User: The target is a GYD family protein from Pseudomonadota.

Target sequence: MTTFVMVTRVSSDAARSPQSLELLEKRAMEQIRAECPDVKWVHSYALLGPYDYLDIFTAPDIETATKVSALIRTYGRAHSEIWAATNWSAFKEMLHGMPQAA

Starting minibinder: SMTIEEYVEKLREFGRAVRRAGLPDKKVRSLVNFFARLLARAIKAGDEELALGIVDIMGDSAEELARQQ

Expert: Every structure and binding outcome here is a computed prediction, not a measurement.

User: Binder S30 hydrogen-bonds to target E63 and K67, while binder S61 only grazes target T66 and R73. If S30M/S61K were made, would predicted binding suffer?

Expert: Yes, predicted binding would suffer, so the starting design remains the parent. The mutant has no reliable placement on the target. Methionine lacks serine's hydroxyl, and lysine may be repelled by target R73, but either edit could be responsible.

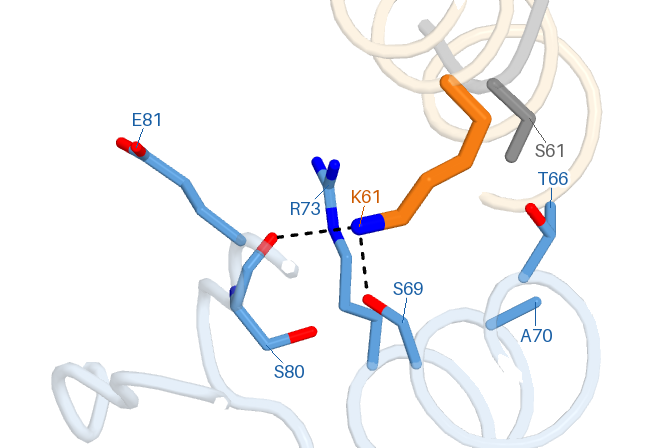
S61K near target T66, A70 and R73, with the old side chain gray, the new one orange and target residues blue. Throughout, dashed lines are the polar contacts of just the one model drawn; a bond that most other predictions lack is treated as absent in the text.

User: Which direction does the modeled affinity move with S61D alone, at that same lightly engaged serine?

Expert: Upward, in the prediction, and this mutant becomes the parent. Binder D61 rests against target T66 and forms a salt bridge with target R73. Binder D60 gives up its own bridge to that arginine, and binder S30 loses its hydrogen bond to target E63. The new charge pair is apparently placed well enough to outweigh both losses.

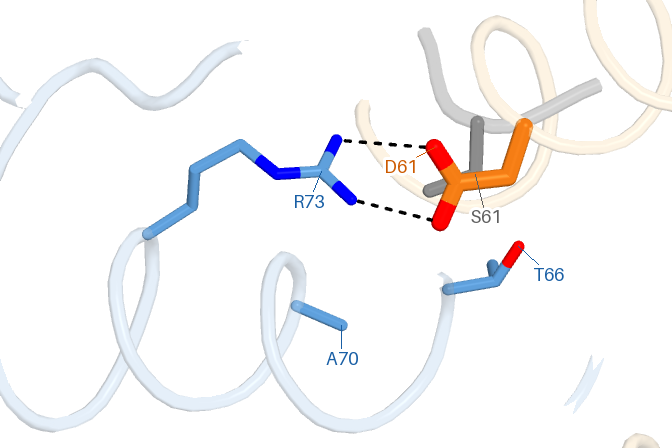
S61D beside target T66, A70 and R73.

User: Binder F34, on helix 2, lies against target E35, K67, A70 and L71, and binder I54, on helix 3, brushes target T74. What is the expected affinity change for F34N/I54R?

Expert: A large expected decrease, with no trustworthy bound arrangement. Asparagine probably cannot cover the surface the ring does, while arginine adds bulk and charge near target T74. This mutant cannot separate the two effects.

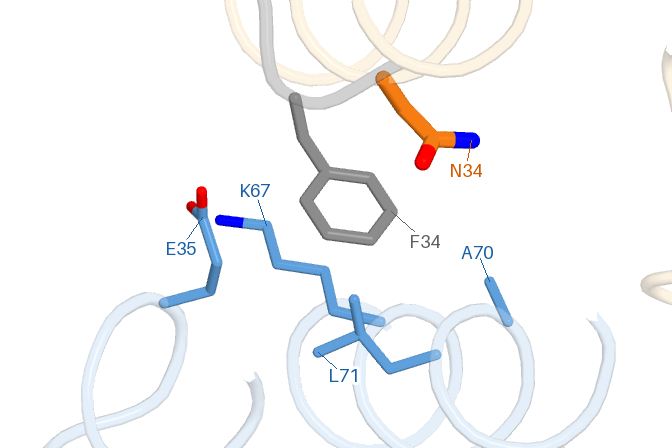
F34N overlaid on the parent's pose, with target E35, K67, A70 and L71.

User: Binder K27 touches target E63 and forms a salt bridge with the target's own D61, while binder L38 meets target L71. Any predicted binding benefit from K27Y/L38F?

Expert: None. The pair is a major predicted liability, and the model cannot place the mutant with confidence. Losing the charge pair or crowding helix 2's contact face with rings could be the cause, though neither edit is isolated.

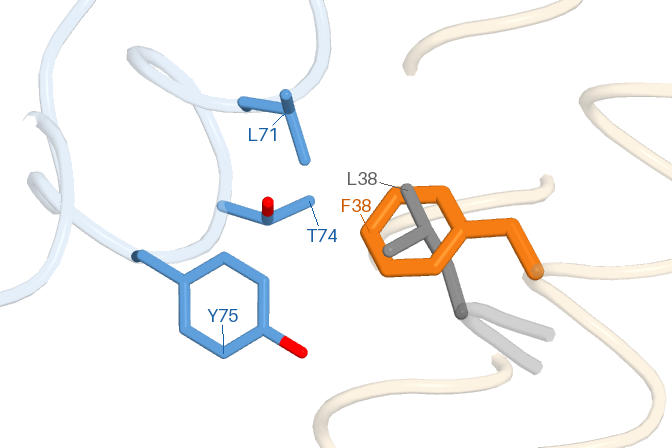
L38F next to target L71, T74 and Y75.

User: Binder I57, on helix 3, leans on target R73. Would the I57Y mutant be predicted to bind less well than the parent?

Expert: Yes, far less well by the prediction. No dependable complex emerges, so the new contacts are unknown. Tyrosine's long, rigid ring may not fit where a compact branched side chain sits against the target helix.

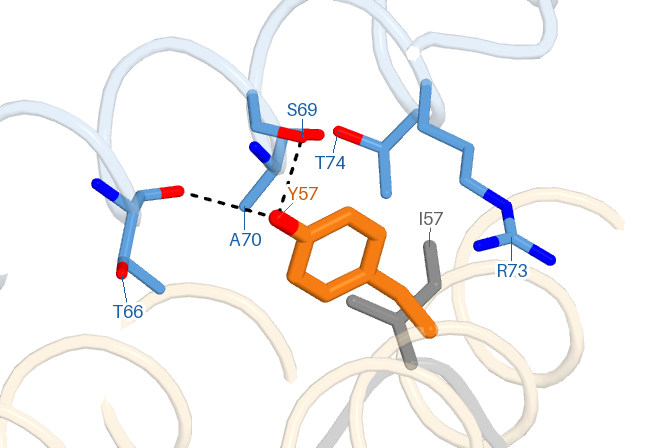
I57Y among target T66, A70, R73 and T74.

User: Binder L31, on helix 2, sits against target E63 and K67. If L31R were made, would modeled binding suffer?

Expert: Yes, modeled binding would suffer, and the mutant's position becomes uncertain. Arginine could in principle pair with target E63, but it also brings positive charge near target K67. Leucine probably suits the carbon stems of those charged residues better.

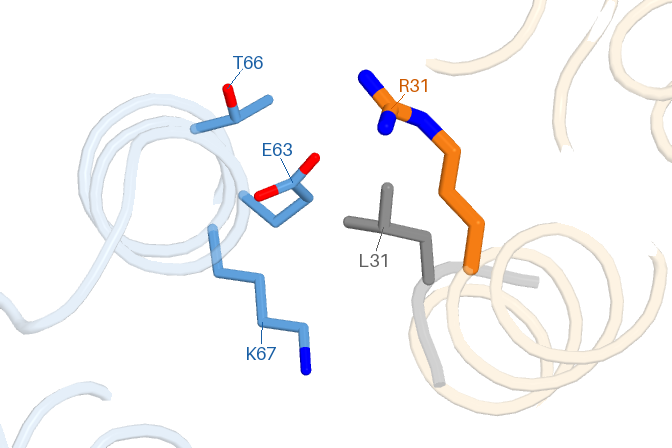
L31R with target E63, T66 and K67.

User: Binder F34 spans target E35, K67, A70 and L71. Which way does the computed affinity move with F34Q alone?

Expert: Sharply downward, as computed, with no settled binding mode. This single edit shows that the position matters in its own right. A flexible polar amide is likely a poor substitute for a flat hydrophobic ring over target A70 and L71.

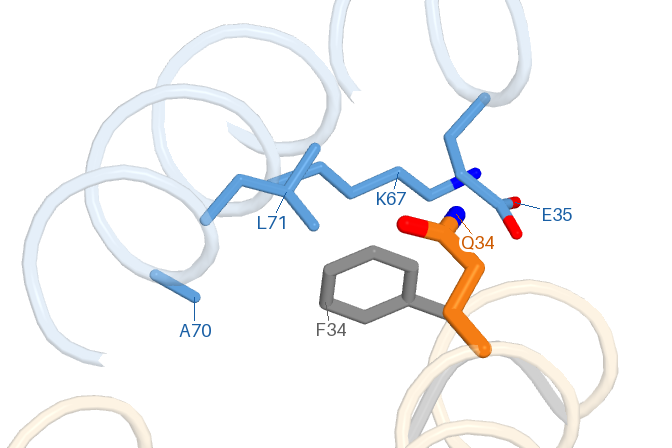
F34Q superimposed on the parent's pose, beside target E35, K67, A70 and L71.

User: What affinity change is expected for F34V, which puts a small hydrophobic residue on that same patch?

Expert: A large decrease is expected, and the bound geometry is again unresolved. Hydrophobicity alone seems insufficient: valine is probably too short to reach across the patch, and it is also less favorable in a helix.

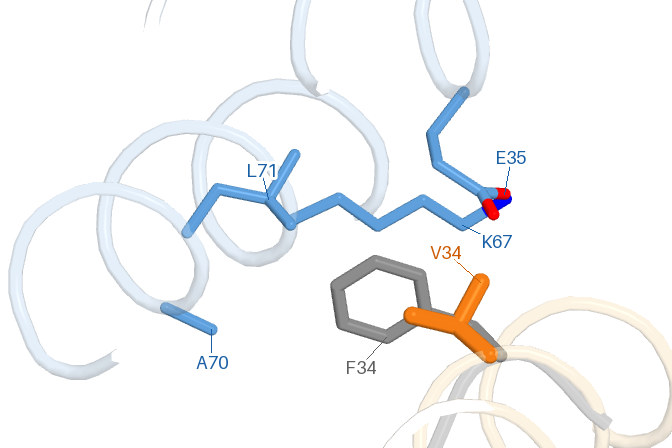
F34V laid over the parent's pose, with target E35, K67, A70 and L71.

User: Any predicted benefit from F34Y, which keeps a ring facing those same target residues?

Expert: None. It is a severe predicted liability and yields no convincing complex. Tyrosine adds only a hydroxyl, which suggests a close fit with either no room for that group or no hydrogen-bond partner to compensate for burying it.

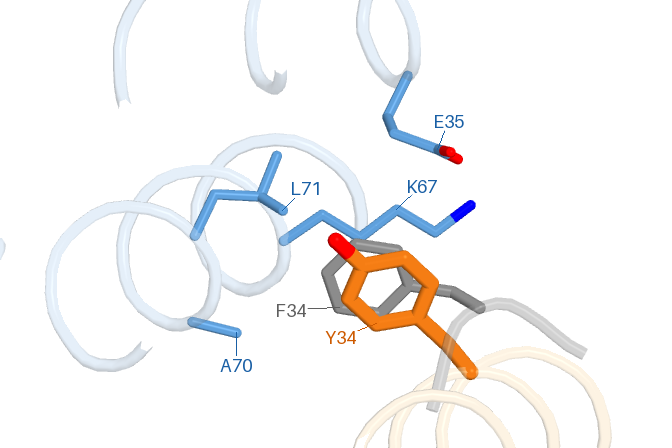
F34Y facing target E35, K67, A70 and L71.

User: Binder N33, on helix 2, makes no lasting target contact, and binder L50, on helix 3, touches target T74. Would N33D/L50Q be expected to bind less well than the parent?

Expert: No, it is expected to bind better, and both edits join S61D in the parent. Binder D33 still has no consistent target partner, binder Q50 keeps the contact with target T74, and binder I54 now settles against that threonine too. Helix 3 may seat more snugly, but the contacts do not reveal which edit is responsible.

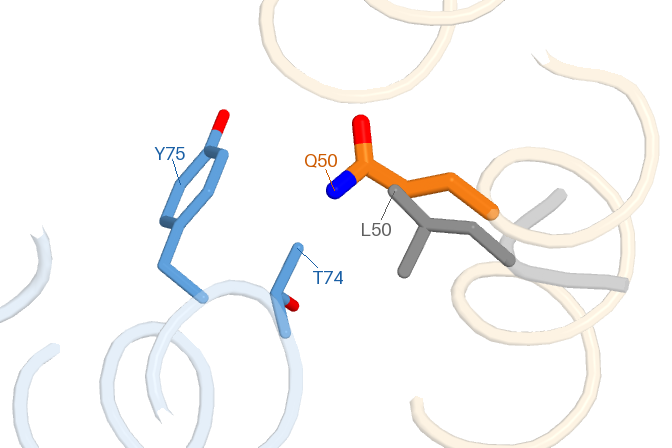
L50Q near target T74 and Y75.

User: Binder L23, in a loop, contacts target E63. If L23E were made, would predicted binding suffer?

Expert: Yes, predicted binding would suffer badly, and the mutant finds no well-defined position. The likely reason is repulsion between the new glutamate and target E63, although losing leucine could also unsettle the loop.

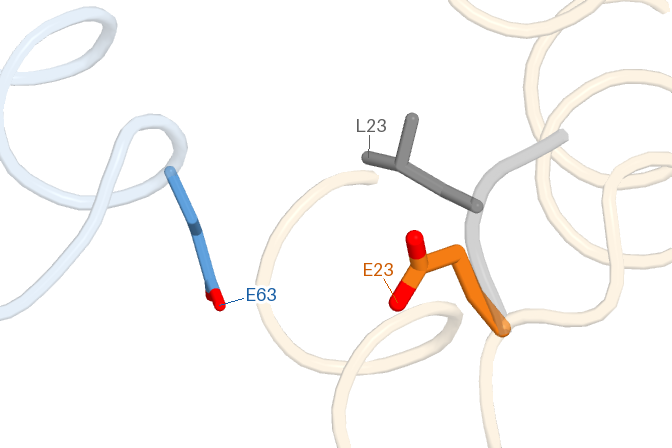
L23E beside target E63.

User: Binder R41, on helix 2, hydrogen-bonds to target Q31 and forms a salt bridge with target E35. Which direction does the modeled affinity move with R41M?

Expert: Steeply downward in the model, which offers no reliable picture of the new contacts. Methionine keeps much of arginine's length but lacks its charge and hydrogen-bond donors, so those polar links probably anchor this end of the interface.

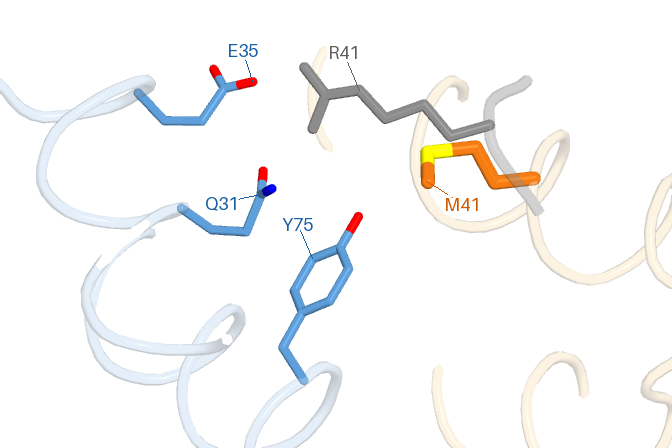
R41M with target Q31, E35 and Y75.

User: In the current parent, binder I57 nestles against target A70, R73 and T74. What is the expected affinity change for I57W?

Expert: A large predicted decrease, with the binder's placement left in doubt. Tryptophan is hydrophobic but much bigger than isoleucine. Together with the tyrosine result, this suggests limited room at the site.

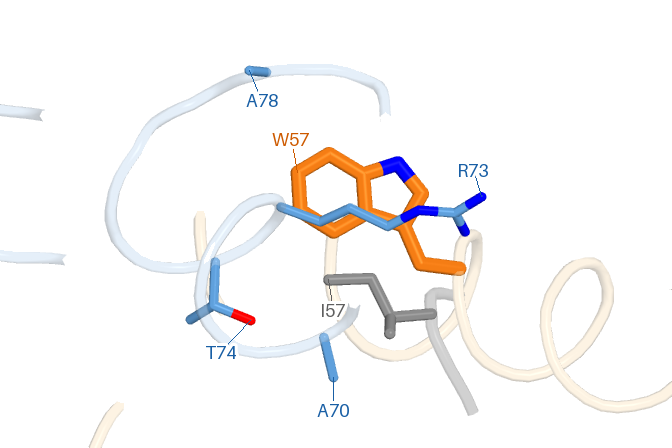
I57W among target A70, R73, T74 and A78.

User: Any computed binding benefit from I57D, replacing that same isoleucine beside target A70, R73 and T74?

Expert: None. It is computed to be a heavy liability. Binder D57 does touch target R73 and form a salt bridge with it, but loses target A70 and T74. Elsewhere, binder D47 pairs with target R77 and binder S30 regains its hydrogen bond to target E63, while binder E49 comes close to the like-charged target D13. Binder L38 leaves target L71, and target E63 loses its contact with binder L23 and its bridge to binder K27. The added polar links apparently cannot repay the lost nonpolar contact.

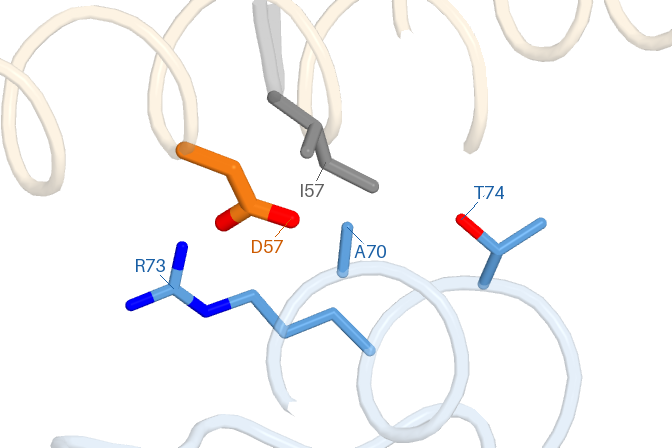
I57D next to target A70, R73 and T74.

User: In the parent, binder K27, on helix 2, now lies against target E63 and forms a salt bridge with it. Would the K27A mutant be predicted to bind less well?

Expert: No, it is predicted to bind better, and K27A is carried into the parent. Binder A27 still touches target E63, without the salt bridge, and binder L23 loses its contact with that glutamate. These contacts do not explain the gain. Alanine may help by stabilizing the helix or by sparing the cost of immobilizing a flexible lysine.

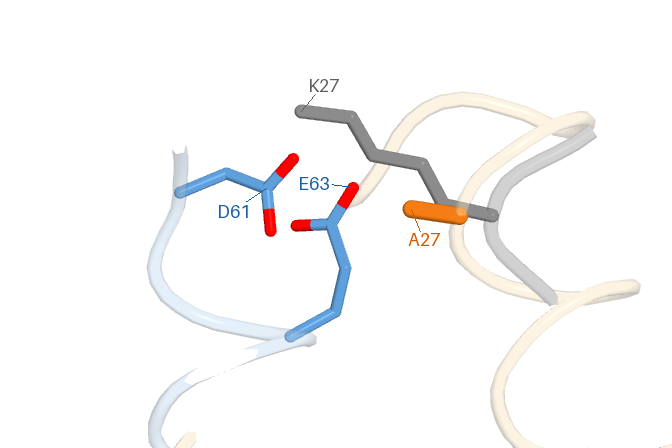
K27A near target D61 and E63.

User: Binder I57 still meets target A70, R73 and T74, while binder E64, further along helix 3, has no stable target contact. If I57N/E64Q were made, would modeled binding suffer?

Expert: Yes, modeled binding would suffer greatly. Binder N57 retains only target R73. Binder Q64 gains a hydrogen bond to the backbone of target I82, and binder R41 gains one to target Y75. Losing isoleucine's nonpolar fit is a plausible cause, consistent with I57D, but neither edit is tested alone.

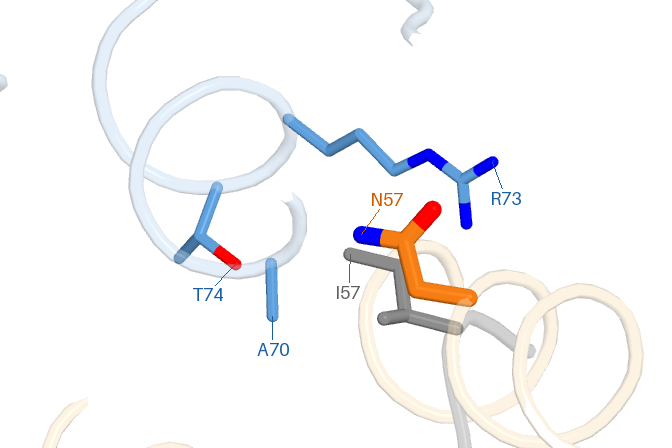
I57N with target A70, R73 and T74.

User: Binder F34 still covers target E35, K67, A70 and L71. Which way does the predicted affinity move with F34Q in this parent?

Expert: Far downward again, by the prediction, with no credible bound structure. The edits adopted since the earlier F34Q mutant do not appear to relieve the dependence on this ring.

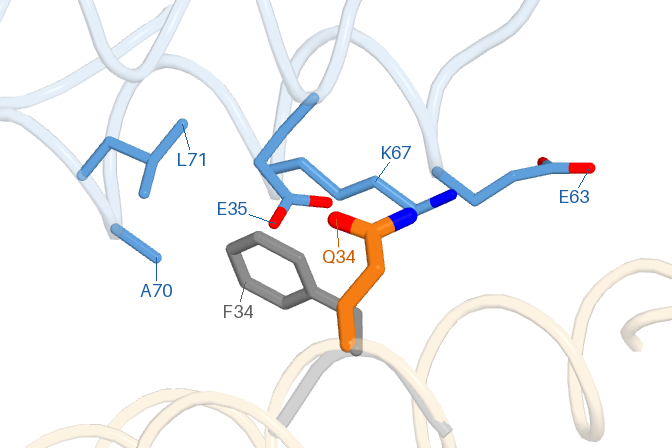
F34Q overlaid on the parent's pose, with target E35, E63, K67, A70 and L71.

User: Which design comes out best overall?

Expert: The one carrying K27A/N33D/L50Q/S61D. It is predicted to bind far better than the starting design, and its interface is modeled with confidence.

Final sequence: SMTIEEYVEKLREFGRAVRRAGLPDKAVRSLVDFFARLLARAIKAGDEEQALGIVDIMGDDAEELARQQ

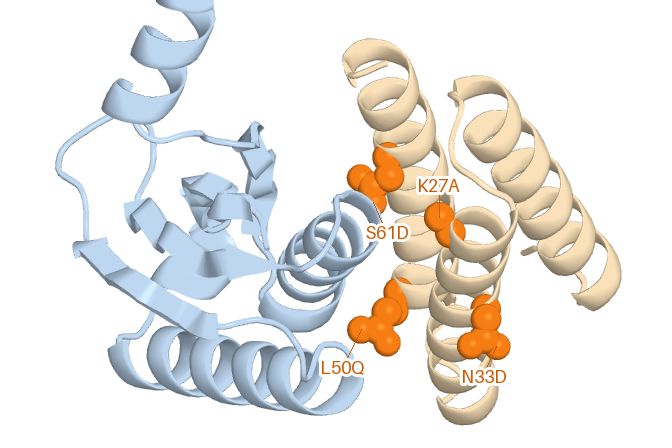
The whole final complex, with the target pale blue, the binder pale orange and side chains that differ from the start as orange spheres.

User: What does this target want from a binder?

Expert: The predictions favor a closely fitted hydrophobic center against the target helix running from I62 to Y75. Binder position 34 calls for phenylalanine over target K67, A70 and L71, and position 57 for a compact nonpolar residue like isoleucine against target A70, R73 and T74. Binder L31, F35, L38, I54 and L65 extend that surface.

Around it, the favored design pairs binder D61 with target R73, binder R37 and R41 with target E35, and binder S30 with target K67. Alanine is preferred over lysine at binder position 27, while binder D33 and Q50 are supported only as a pair.

On the binder, the predictions argue against shrinking F34 or making it more polar, putting a large ring or polar group at 57, placing arginine at 31, replacing R41 with a nonpolar residue, or setting an acid at 23 beside target E63. They favor a new salt bridge where it adds to the hydrophobic center, but not where it replaces part of it.